A tyrosine on a strand of RelE, an addiction module toxin from Morganella, lies beside a helical surface of mixed hydrophobic and charged side chains. An 88-residue minibinder is modelled against this site.

Target sequence: MPVHFSYTETFVISVKDSNVKKLFVAELIDDFEQRLTPYPEVCEVSKMLRSLGVNKYREFLSRNGYRIFYSVLKNSLNGYHVTAHALIHQRQDMQSLLFNRLLEY

Starting binder: SKYKGLSFGELLDYYAEGSNLVSQSDSPIAQELLAQYKALVKEFLETDATKSPNMSPEEREAYEKKQAEISEKIKALKNKIKAEVAAQ

All structures and binding outcomes here are computed estimates, and none has been measured. Each trial makes one or two swaps in the baseline, the best design so far.

## Trial 1: position 48

Is the D48S variant predicted to be the better binder? No, it is predicted to be far worse. On the binder's second helix, D48 forms a salt bridge with target K22. Serine is shorter and uncharged, and the variant has no reliable pose, suggesting that this charge pair helps anchor the helix.

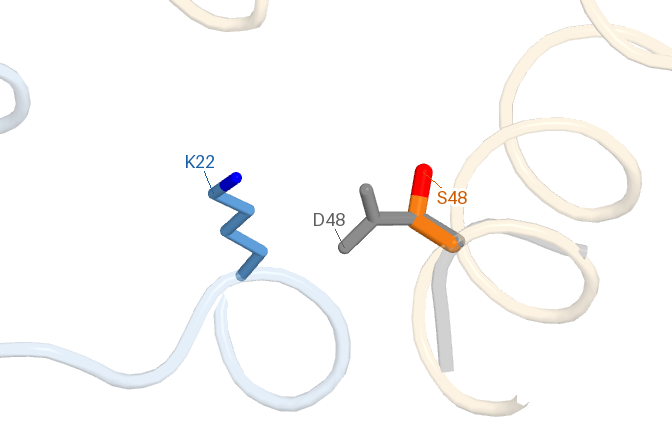
D48S laid onto the earlier pose near target K22, with the old side chain gray, the new one orange and target residues blue. Only one of the repeated predictions is pictured each time, with dashes for its possible hydrogen bonds; only those that persist from model to model count as bonds in the text.

## Trial 2: position 35

Is A35E a favourable change for binding? No, it is predicted to be unfavourable. Neither alanine nor glutamate at this second-helix position keeps steady contact with the target, so the contacts do not explain the drop.

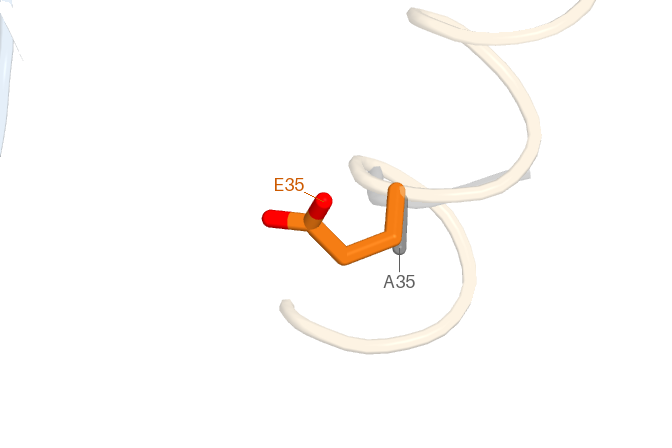
A35E, with no target residue close enough to draw.

## Trial 3: position 26

Where does D26N land relative to the baseline? On par, by prediction. In a binder loop, D26 only grazes target H4 and N78, while asparagine hydrogen-bonds to both. The bonds bring no clear gain, perhaps because they replace similar bonds to water, and the baseline keeps D26.

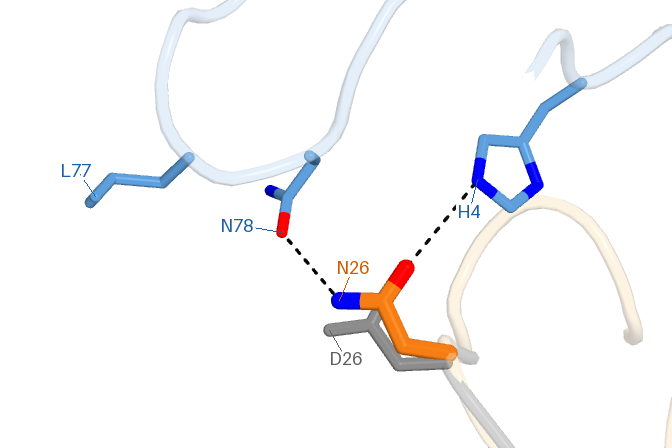
D26N with target H4, L77 and N78.

## Trial 4: position 19

Is the S19M variant expected to bind better? No, much worse. On the binder's first helix, S19 hydrogen-bonds to the backbone of target F5 and rests against target Y7. With methionine, the complex cannot be modelled with confidence. The swap removes the hydroxyl and probably adds too much bulk beside the strand.

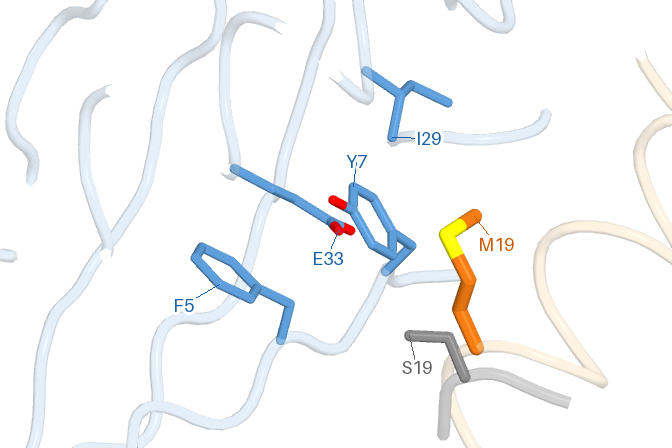
S19M with target F5, Y7, I29 and E33.

## Trial 5: positions 13 and 16

Does D13S/A16V favour binding? No, the prediction is strongly unfavourable. In the first helix, D13 forms a salt bridge with target K16, and A16 lightly brushes target Y7 and V12. No dependable pose remains. Losing the charge could be responsible, as could fitting a branched valine into a small space, but the pair cannot be separated.

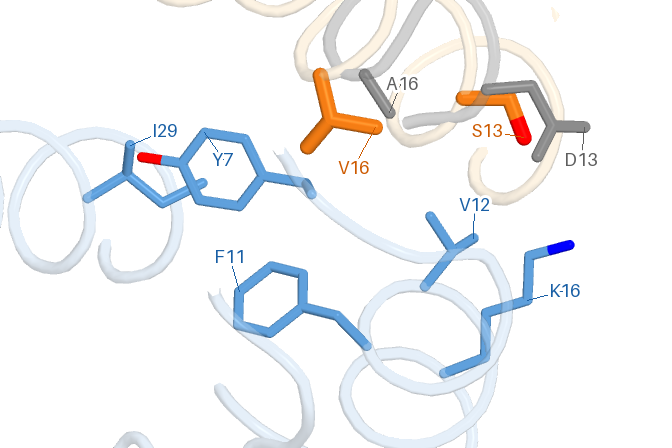
D13S/A16V with target Y7, F11, V12, K16 and I29.

## Trial 6: positions 8 and 25

Where does F8M/S25P fall against the baseline? Far below it in predicted binding. The binder's F8, on the first helix, lies against target K22 and V25, while its loop residue S25 scarcely reaches target H4. The variant's placement is uncertain. Methionine gives up a flat aromatic surface and proline restricts the loop, and either might do the damage.

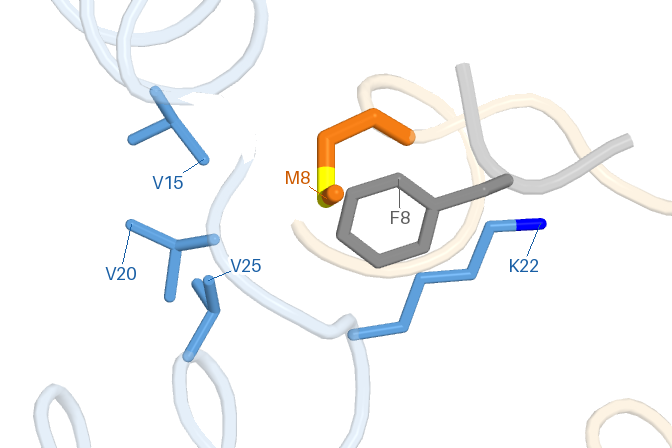
F8M with target V15, V20, K22 and V25.

## Trial 7: position 15

Is Y15L predicted to make a better binder? No, a far worse one. From the first helix, Y15 packs against target Y7 and I29 and hydrogen-bonds to target E33. Leucine yields no trustworthy pose. It lacks both ring and hydroxyl, so this trial alone cannot say which matters.

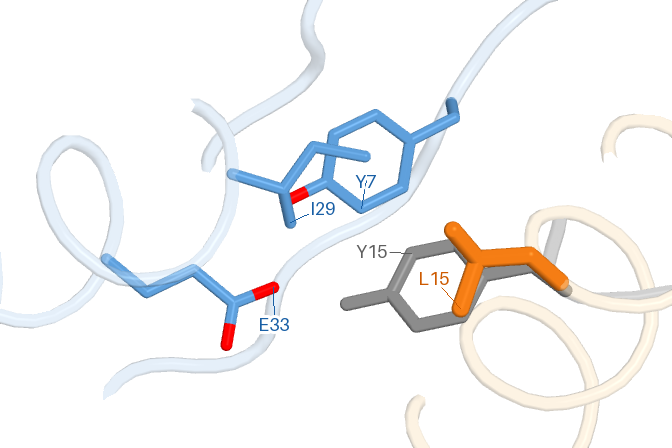
Y15L with target Y7, I29 and E33.

## Trial 8: positions 13 and 15

Is D13E/Y15F a favourable change? Yes, binding is predicted to improve, and both swaps enter the baseline. The binder's longer E13 keeps the salt bridge with target K16. Its F15 still sits against target Y7 and I29 but has no hydroxyl to offer E33. That hydrogen bond appears dispensable, although neither swap can take the credit from this comparison.

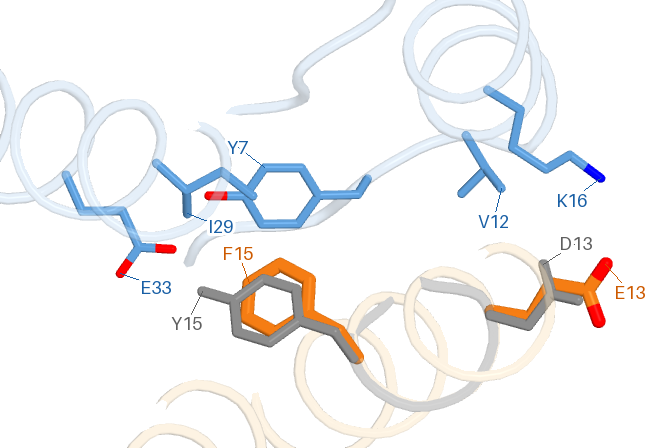
D13E/Y15F with target Y7, V12, K16, I29 and E33.

## Trial 9: positions 19 and 20

Where does S19A/N20E land? Far below the baseline, according to the prediction. These first-helix residues hold the target's strand: S19 bonds to the backbone of F5, and N20 bonds to the backbone of Y7 while lying against S6. The variant has no convincing pose. Alanine has no hydroxyl, and glutamate cannot donate a hydrogen bond as asparagine does, so either swap could loosen that hold.

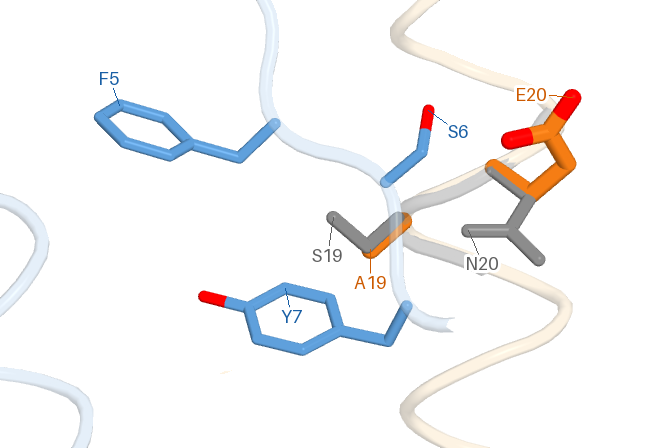
S19A/N20E laid onto the earlier pose, with target F5, S6 and Y7.

## Trial 10: position 15

Is the F15A variant predicted to bind more tightly? No, far more weakly. Alanine removes the ring that meets target Y7 and I29, and no reliable docking remains. Together with the leucine result, this suggests that the patch needs a large aromatic side chain.

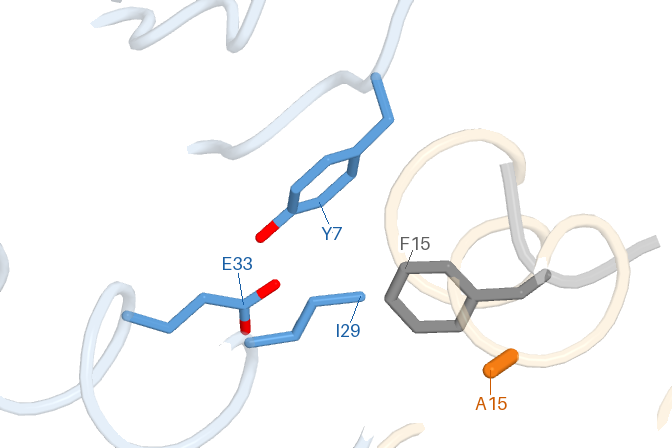
F15A with target Y7, I29 and E33.

## Trial 11: position 23

Does S23A help binding? Yes, it is predicted to be favourable, and it joins the baseline. On the first helix, S23 hydrogen-bonds to target S6, whereas alanine only skims target H4, F5, S6 and H81. Elsewhere, binder K51 comes close to the like-charged target K22. These contacts do not readily explain the gain, though alanine suits helices and may be easier to shield from water.

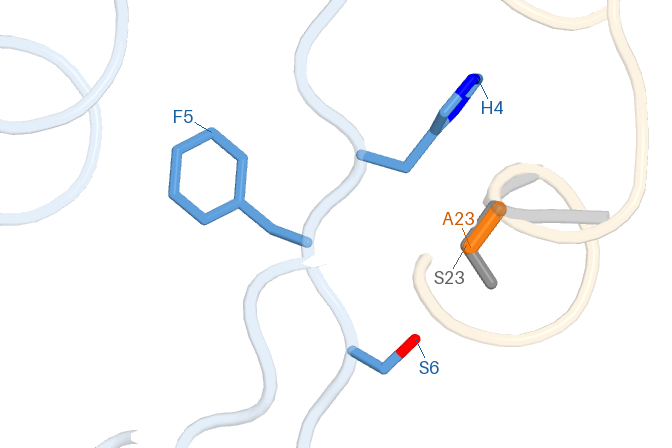
S23A with target H4, F5 and S6.

## Trial 12: position 15

Where does F15Y stand against the baseline? Far below it in predicted binding. Tyrosine keeps the packing against target Y7 and I29 and restores the hydrogen bond to E33. Binder F8 also gains contact with target V25, and binder K51 no longer sits near target K22. These changes look helpful and leave the loss unexplained. Still, the single swap shows that phenylalanine is preferred in this background, possibly because the hydroxyl costs more to strip of water than its bond repays.

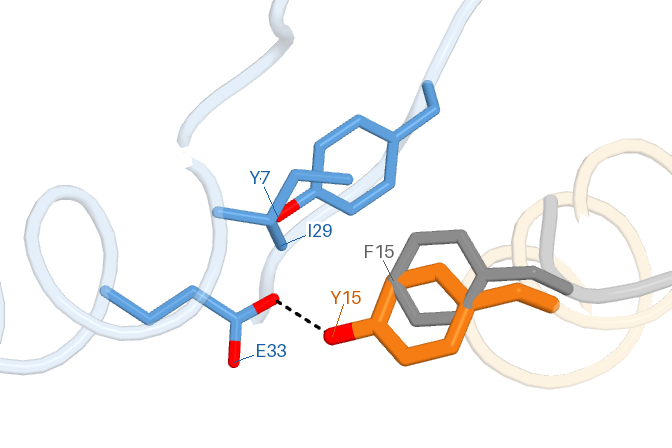
F15Y with target Y7, I29 and E33.

## Trial 13: positions 22 and 26

Is V22P/D26T predicted to be the better binder? No, it comes out far worse. Binder V22, in the first helix, barely reaches target H4, and loop residue D26 has only glancing contact with target H4 and N78. The variant cannot be placed confidently. Proline may disrupt the helix that faces the strand, but an effect of threonine cannot be excluded.

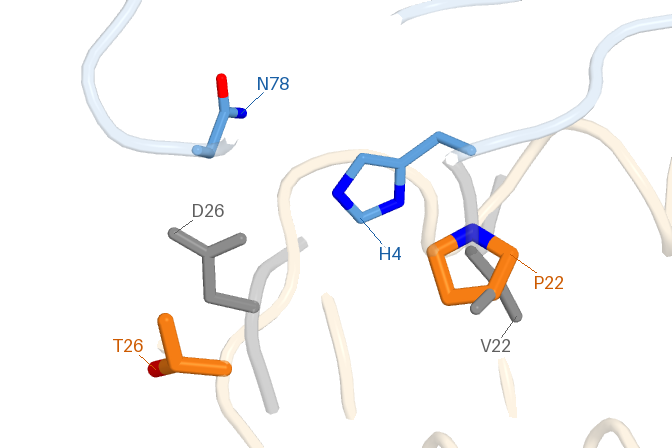
V22P/D26T laid onto the earlier pose, with target H4 and N78.

## Trial 14: position 9

Is G9E a favourable swap? Yes, predicted binding improves, and it is carried forward. Glycine in the first helix hardly touches target K16, while glutamate both lies against it and forms a salt bridge. Binder E13 loses its own bridge to that lysine, and binder K51 is no longer close to target K22. Since one bridge replaces another, the gain may come from added packing, less repulsion or a steadier helix without glycine.

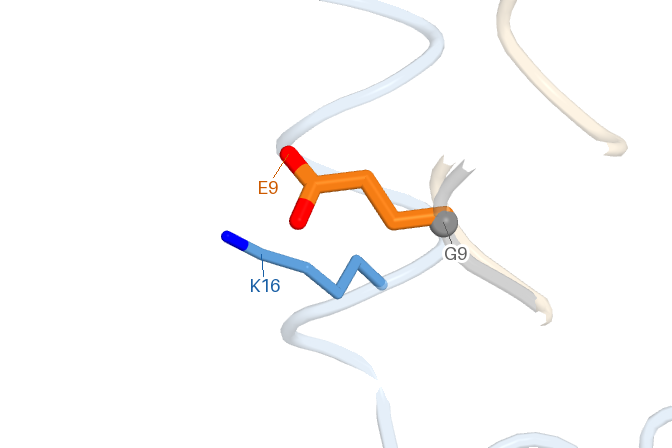
G9E with target K16.

## Trial 15: position 15

Where does F15Y land now that the baseline carries E9? Far below it, by prediction. Binder F15 rests on target Y7 and I29, and with tyrosine the pose becomes uncertain. The starting design accommodates tyrosine, but in both later backgrounds the extra hydroxyl is a heavy predicted cost.

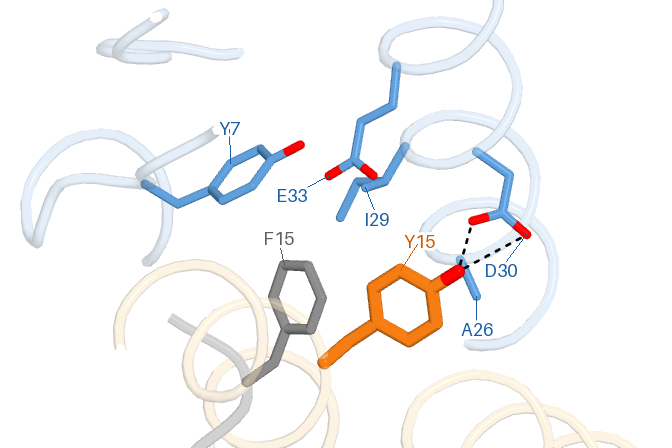
F15Y with target Y7, A26, I29, D30 and E33.

## Trial 16: position 88

Is the Q88N variant expected to bind better? No, far worse. This is the binder's C-terminal residue, and neither amide makes lasting contact with the target. The contacts offer no explanation, a reason for caution in reading chemistry into every computed difference.

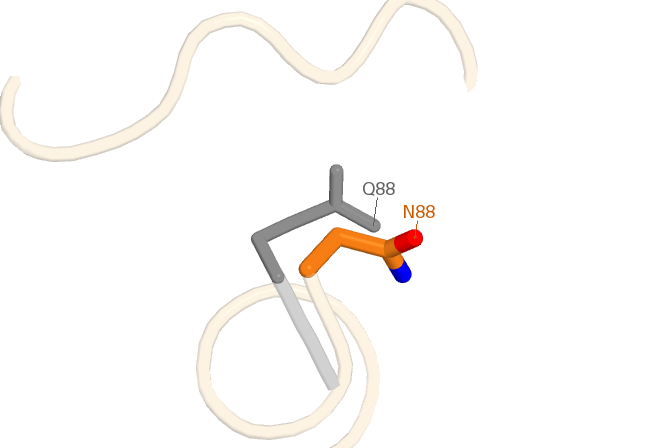
Q88N, with no target residue near enough to show.

## The resulting design

The best design carries G9E/D13E/Y15F/S23A. It is predicted to bind far better than the start, with a confidently modelled interface.

Its sequence is: SKYKGLSFEELLEYFAEGSNLVAQSDSPIAQELLAQYKALVKEFLETDATKSPNMSPEEREAYEKKQAEISEKIKALKNKIKAEVAAQ

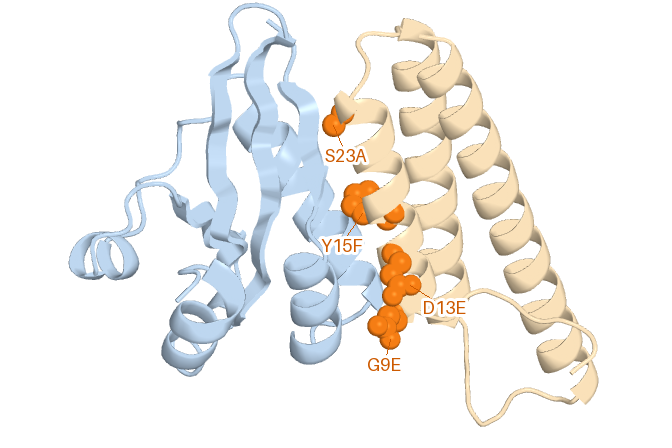
The whole final complex, with the target pale blue, the binder pale orange and side chains that differ from the start as orange spheres.

## What this target wants

The predictions favour an aromatic ring at binder position 15, against target Y7 and I29. Phenylalanine does best, leucine and alanine fare poorly, and tyrosine loses even when it bonds to target E33. Along the target's strand, they favour keeping the binder's small polar S19 and its neighbour N20, which bond to the backbone of F5 and Y7, with alanine preferred to serine at position 23.

The target's lysines appear to want acidic partners: binder E9 for K16 and binder D48 for K22. Binder F8 lies against target K22, L12 against V15, and L45 against K22, L23 and A26, while binder K38 pairs with target E33. Of these four, only F8 is ever swapped, and never alone, so their importance is inferred mainly from the model.

The predictions argue against bulk at binder position 19 and against removing the charge at 48. Prolines at 22 and 25 also look risky, though each appears only with another swap. Above all, they favour fit over extra hydrogen bonds: adding such bonds at position 26 brings no clear gain, and the best design does without those once made at 15 and 23.